Client: My target is an OmpR/PhoB-type domain-containing protein from Vibrionales, possibly just one domain of it.

Its sequence is: MNTDSYPVIEGERLEQNEVLEVSGKVIELNTKLIRNLENGYVVGTMPLAYRKIILFMNRHRGQLFSVRQLKSIGWEGERVTNSSVIVAISEIRSILGDGLILTITGEGYVFQP

The starting antibody Fv is: VH: EVKLHQSGAELVNPGASVKISCKAPGYTSTDDDMEWVKQRPGHGLEWIGEIVLKDGETNYNEKFKDKATFTADTSSNTAYMQLSSLTSDDSAVYYCAKDIFVYWGQGTTVTVSS VL: DIELTQSPSSMYASLGERVTITCKASQDIGFVVNWFQQKPGKSPKTLIYHHRKLADGVPSRFSGSGSGQDYSLIISSLEFEDMGIYYCLQGFSLPKTFGGGTKLELK

This is the structural model for those sequences.
Amino acid sequence: MNTDSYPVIEGERLEQNEVLEVSGKVIELNTKLIRNLENGYVVGTMPLAYRKIILFMNRHRGQLFSVRQLKSIGWEGERVTNSSVIVAISEIRSILGDGLILTITGEGYVFQP
Amino acid sequence: EVKLHQSGAELVNPGASVKISCKAPGYTSTDDDMEWVKQRPGHGLEWIGEIVLKDGETNYNEKFKDKATFTADTSSNTAYMQLSSLTSDDSAVYYCAKDIFVYWGQGTTVTVSS
Amino acid sequence: DIELTQSPSSMYASLGERVTITCKASQDIGFVVNWFQQKPGKSPKTLIYHHRKLADGVPSRFSGSGSGQDYSLIISSLEFEDMGIYYCLQGFSLPKTFGGGTKLELK
């Protein structure tokens, strides 16, 4: 019985070795380094909060996430603004490409690679 | 060029209240915050707080929570800031801004006389 | 409250010069930085939002960069119309806060 779940996603937590391979890149929770999938060369970095967001959304492909939910995923226990989420999504798109995260106006975001 | 339109200058007595309006063009988003900013001569910019036009949710800077009250009229795309119990320290130019400070109003000068 | 320290507080620069204005935050502000220009008697005008995005109608000689606690506004080739006071703002955490300003003067 899940009658009183207040966390965004039932207290679900990412694993230390969580990995996403997308757009020819490798994103790992345990390092900020973003690597080229084919040759392993470092092609950029991504802050921890952004890695938490995209890796969590990847677990739930096609699911709608509100800005409030993404705040909780990326910055658990911190008081950040809605702009912090908007900027995070924008920066993730600049790294991974525009076609992976869909904006549902007035509602939130969907990861659908 | 997008511009926000603010109500005109106010000359008021100490202890009085004033209400400043800020109208956004109808084609701008109602999902973003309307921001309120204070600027005194020789001072920088201070964030007073914000209100979401769509649902009226507010956030106040602690410094101003007993000074400023925000309201909004979604149908006219207009936000309001009321300043109460005015003193000379409240004499300033007040700005509204929208869409993450991309668009600014022209400013409303409030002068507390006596 | 997050403190933003702008450097320099004022400066002189020549036409055509590359100008860099910095904004240092007391903690990481997650790229949520805007840059404004204000001329005497006028309202602020947004140049850059979300640290590197150019506002509509702003000349391409303006750019923003930075990460974490350290952000910069760059004017690649200074023009007469660029004189004024420049402010940064962080919108990462409440309350939102402005830097103290940088006055940019010709010569």

What does the site look like?

Consultant: It centers on a target loop containing W75 through T81 and the following helix, N82 through S94, with Y50 alongside. Target residues have no prefix, while H: and L: mark the binder's heavy and light chains, each numbered sequentially. At the start, CDR-L3 meets the loop, CDR-L1 lies against Y50 and the helix, and L:R52 in CDR-L2 forms a salt bridge with E91. All structures and effects on binding here are computed, with no experimental test.

Client: What happens in the first round, with L:F92A and L:S93L in CDR-L3?

Consultant: The pair is predicted to weaken binding. Alanine keeps backbone hydrogen bonds to T81 and S84 but loses the phenylalanine's packing against W75, V80 and S84. Leucine reaches V80, where serine only grazes the loop. Losing the ring probably outweighs that gain, though the substitutions aren't separated. The starting design remains the template, meaning the best design so far.

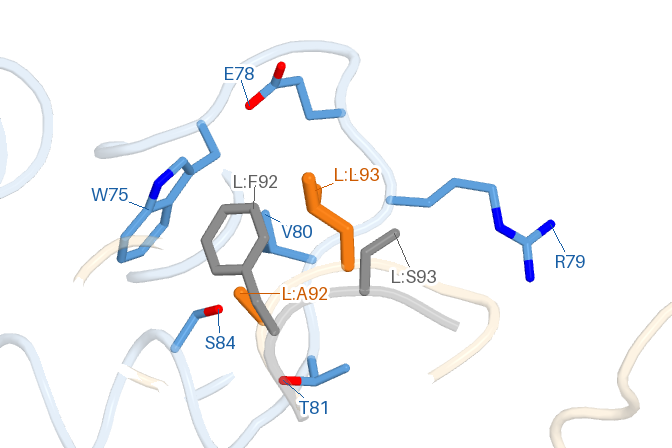
L:F92A and L:S93L near W75, V80, T81 and S84, with old side chains gray, new ones orange and target residues blue. Only one of the repeated predictions is pictured each time, with dashes for its possible hydrogen bonds; some don't hold up in repeat predictions, and the text doesn't count them.

Client: How about L:G30Y with L:V32Y, in CDR-L1?

Consultant: Together they are expected to hurt badly. In the template, the L:G30 backbone hydrogen-bonds to Y50, and L:V32 rests on S83, S84 and V87. With the tyrosines, no reliable binding arrangement emerges. The rings may crowd a close-fitting patch, but neither can be blamed alone.

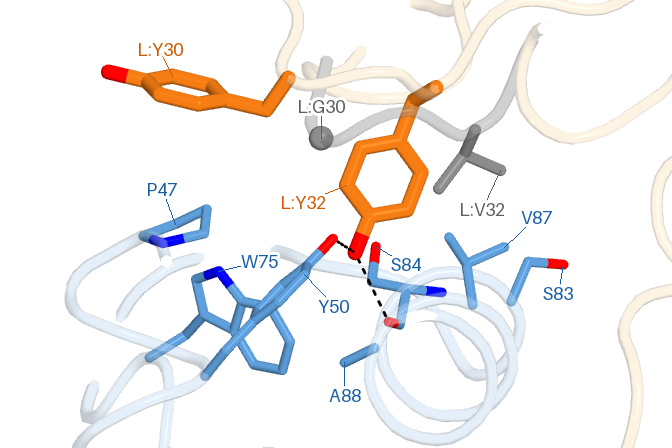
L:G30Y and L:V32Y with Y50, W75, S83 and V87.

Client: And L:G91S, in CDR-L3?

Consultant: Predicted binding is essentially unchanged. Serine makes the same backbone hydrogen bond to T81 as glycine and adds nothing else, so a small side chain seems tolerated. The template keeps glycine.

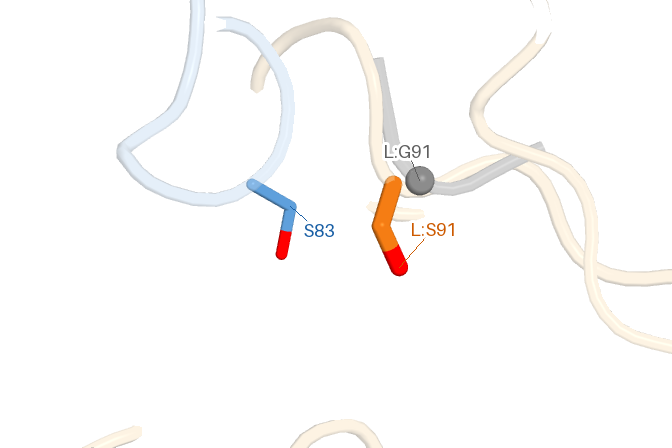
L:G91S beside S83.

Client: What does H:D31I do in CDR-H1?

Consultant: It is expected to make little difference. Aspartate has no consistent contact in this template, whereas isoleucine lies against N82 and I86. Elsewhere, H:I100 picks up S83 and I86, and H:K54 hydrogen-bonds to the G106 backbone. The contacts don't explain the lack of benefit, and the substitution isn't kept.

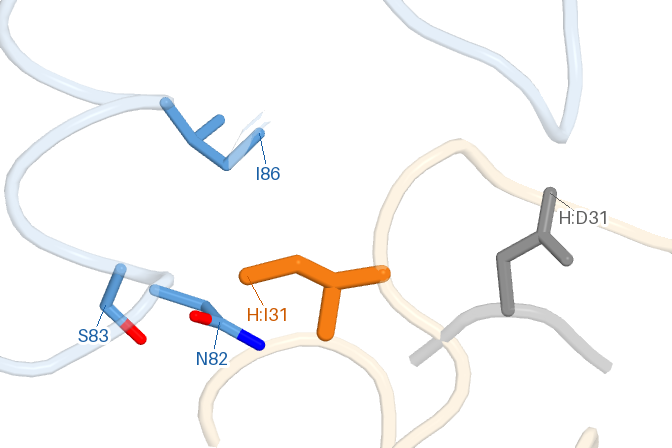
H:D31I near N82, S83 and I86, with the old binder overlaid on the new pose.

Client: What about L:K96Y in CDR-L3?

Consultant: That is predicted to destabilize the complex severely. Lysine only brushes T81, yet with tyrosine the binder can't be placed with confidence. So faint a contact doesn't account for this; perhaps the ring disturbs the shape of CDR-L3. Lysine stays.

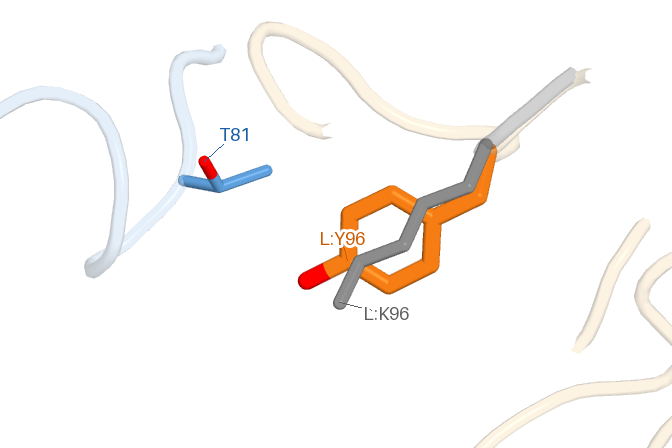
L:K96Y next to T81.

Client: Suppose L:V32 changes alone, as L:V32K?

Consultant: Binding is predicted to weaken sharply. Valine's fit against S83, S84 and V87 gives way to an uncertain arrangement. A compact nonpolar group plausibly suits this helix face better than a long, charged one that is costly to bury. The template retains valine.

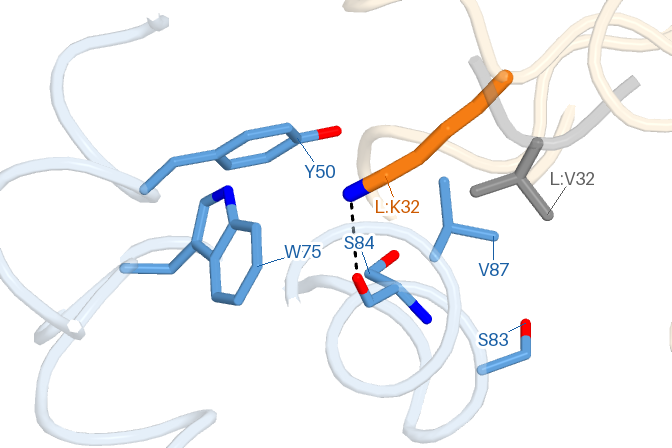
L:V32K facing S83, S84 and V87.

Client: And L:G30I on its own?

Consultant: It is expected to hurt, so it is dropped. Glycine offers its backbone hydrogen bond to Y50, while the isoleucine variant has no dependable pose from which to read contacts. Branching right next to the backbone may be awkward here.

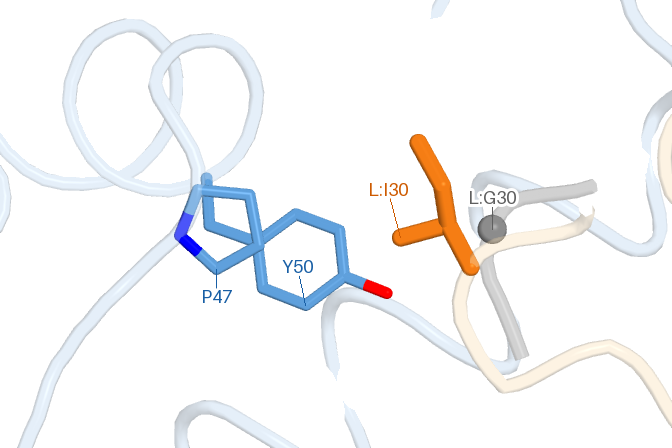
L:G30I near P47 and Y50.

Client: How does the round with L:G91F go?

Consultant: The substitution is predicted to destabilize the complex. Phenylalanine preserves the backbone bond to T81 and adds packing against S83 and V87, but L:V32 loses touch with S83. The ring seems to compete for space its neighbor already uses. The template is still the starting design.

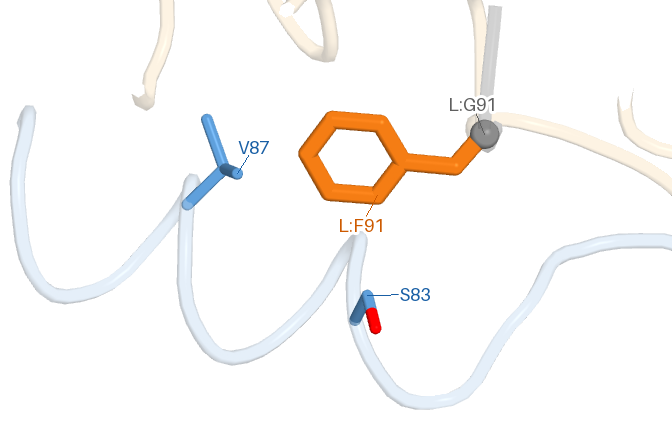
L:G91F beside S83 and V87.

Client: What of L:L94Y, also in CDR-L3?

Consultant: This one is predicted to strengthen binding. Leucine touches only T81, whereas tyrosine extends along R79, V80 and T81, and its backbone hydrogen-bonds to that of R79. L:K96 also settles against T81. The broad ring probably covers this loop better. L:L94Y enters the template.

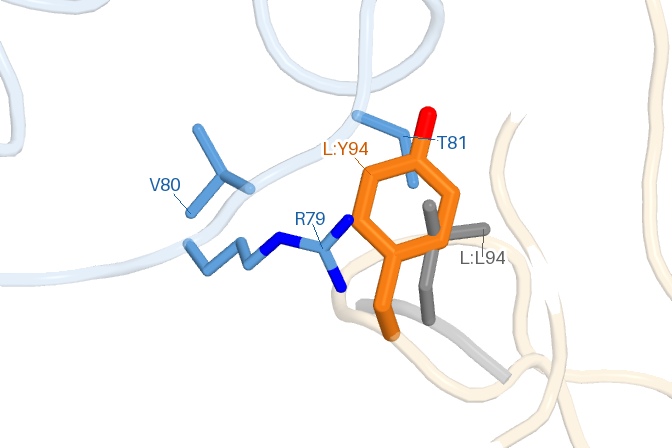
L:L94Y with R79, V80 and T81.

Client: On that template, what do L:F92H and L:S93K do?

Consultant: They are expected to help, and both carry forward. Like phenylalanine, histidine lies against W75 and V80, but its polar ring also hydrogen-bonds to S84. The backbone pairing with T81 persists, although another bond to T81 drops out. Lysine replaces serine's glancing contacts with packing against V80 and a salt bridge to E78. Either substitution, or both, could supply the gain.

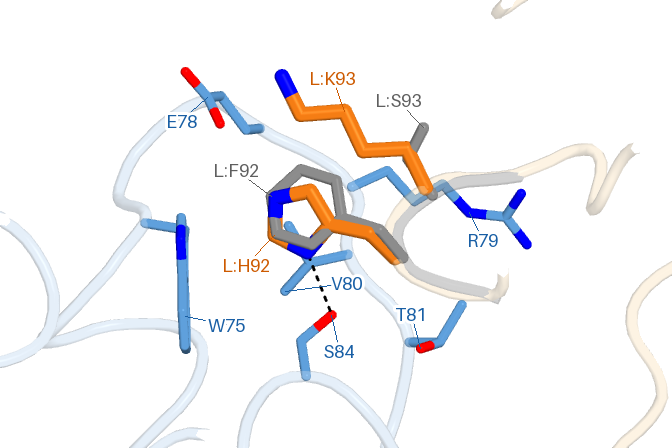
L:F92H and L:S93K among W75, E78, V80, T81 and S84.

Client: What comes of L:G30M?

Consultant: It is predicted to stabilize the complex. Methionine retains glycine's backbone bond to Y50 and nestles against P47, Y50 and W75, while L:H92 regains the missing bond to T81. A flexible, unbranched side chain can apparently reach this hydrophobic patch in a way isoleucine cannot. The template now includes L:M30.

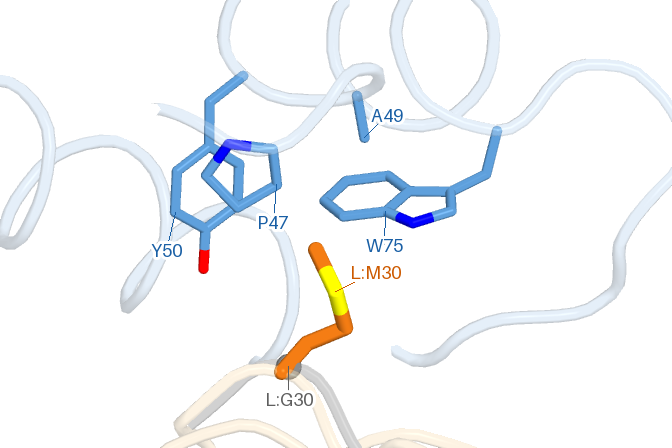
L:G30M near P47, A49, Y50 and W75.

Client: How does L:K96D fare?

Consultant: Weaker binding is predicted. Lysine now rests against T81, and the shorter aspartate hardly reaches it. Lost reach or reversed charge may be responsible. Since tyrosine also fares poorly, a long, flexible, positive side chain seems preferred, and lysine remains.

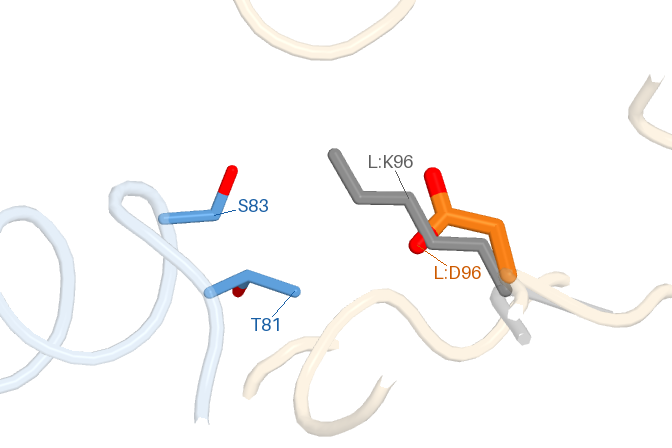
L:K96D with T81 and S83.

Client: And L:G91R?

Consultant: It is expected to hurt. Arginine keeps the T81 backbone bond and hydrogen-bonds to S83, while L:K93 gains packing with E78 and L:Y94 a backbone bond with R79. However, H:K54 loses its bond to G106, H:I100 leaves I86, and L:R52 loses its bond to S94. As with phenylalanine, bulk here seems to buy local contacts at the expense of others. Glycine stays.

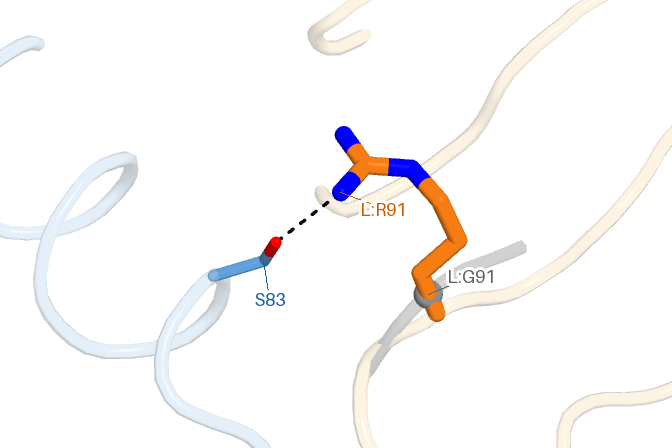
L:G91R next to S83.

Client: What does L:K93Y change?

Consultant: Very little, in terms of predicted binding. Tyrosine still contacts V80, but the E78 salt bridge goes, along with a backbone bond from L:H92 to T81. That suggests the salt bridge is dispensable. The template keeps lysine.

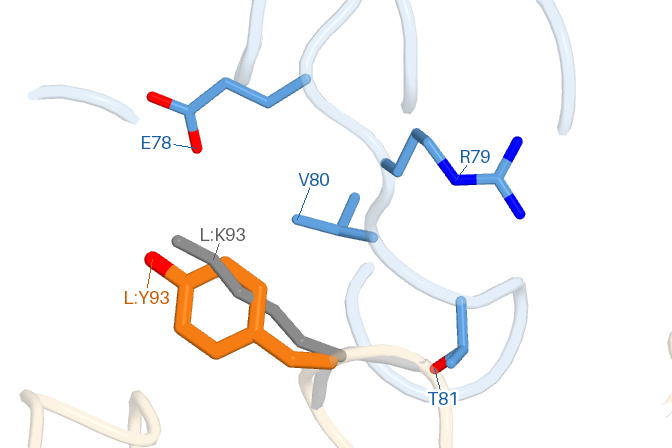
L:K93Y beside E78, R79, V80 and T81.

Client: And L:F31L, in CDR-L1?

Consultant: It is expected neither to help nor to hurt. Phenylalanine contacts Y50 and E91, while leucine contacts V87 and E91. L:H50 gains I86 as H:I100 loses it, and the hydrogen bonds from L:M30 to Y50 and from L:R52 to S94 disappear. The interface appears to absorb the rearrangement, and the template is unchanged.

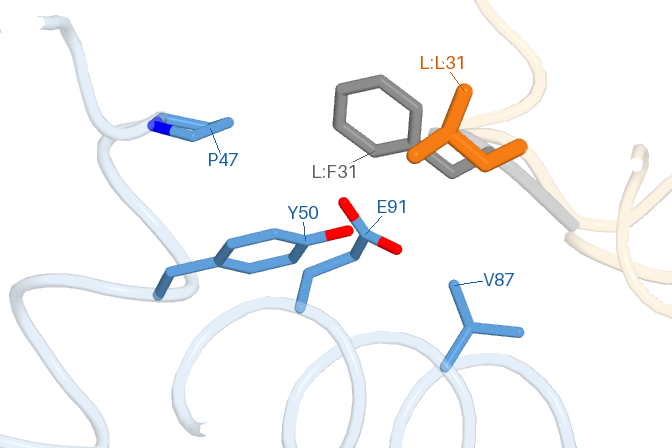
L:F31L with P47, Y50, V87 and E91.

Client: Which design is best overall?

Consultant: The one carrying L:G30M, L:F92H, L:S93K and L:L94Y, which is predicted to bind far more strongly than the start, with a confidently modeled interface.

Its sequence is: VH: EVKLHQSGAELVNPGASVKISCKAPGYTSTDDDMEWVKQRPGHGLEWIGEIVLKDGETNYNEKFKDKATFTADTSSNTAYMQLSSLTSDDSAVYYCAKDIFVYWGQGTTVTVSS VL: DIELTQSPSSMYASLGERVTITCKASQDIMFVVNWFQQKPGKSPKTLIYHHRKLADGVPSRFSGSGSGQDYSLIISSLEFEDMGIYYCLQGHKYPKTFGGGTKLELK

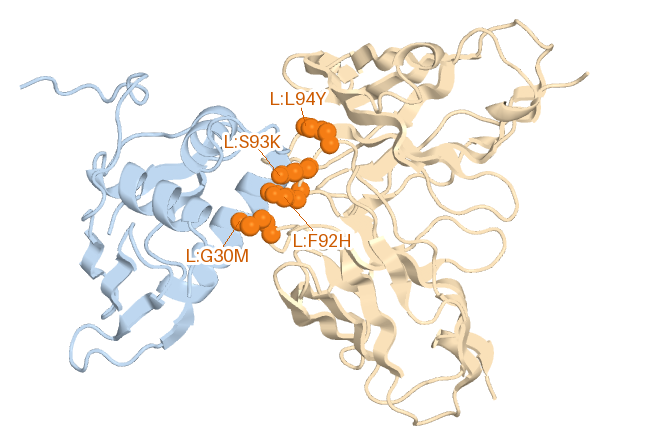
The whole final complex, with the target pale blue, the binder pale orange and side chains that differ from the start as orange spheres.

Client: So what does this target want from a binder?

Consultant: The predictions favor a light chain that follows the target loop closely, with backbone hydrogen bonds from L:G91 and L:H92 to T81. They favor a ring at L:92 against W75 and V80, with histidine also bonding to S84, a broad aromatic at L:94 over R79 to T81, and a flexible hydrophobic side chain at L:30 reaching P47, Y50 and W75. L:32 does best as compact valine, L:91 as glycine or serine, and L:96 as lysine. There is more freedom at L:93, which takes lysine or tyrosine, and L:31, which takes phenylalanine or leucine.

Along the helix, CDR-L2 supplies polar partners for S90, E91 and S94, and H:I100 covers S83 and I86, though no substitution probes those binder positions. The predictions argue against bulk at L:91, lysine at L:32, isoleucine at L:30, paired tyrosines at L:30 and L:32, tyrosine or aspartate at L:96, and probably removing the ring at L:92. Added contacts look most useful when they leave the neighboring ones in place.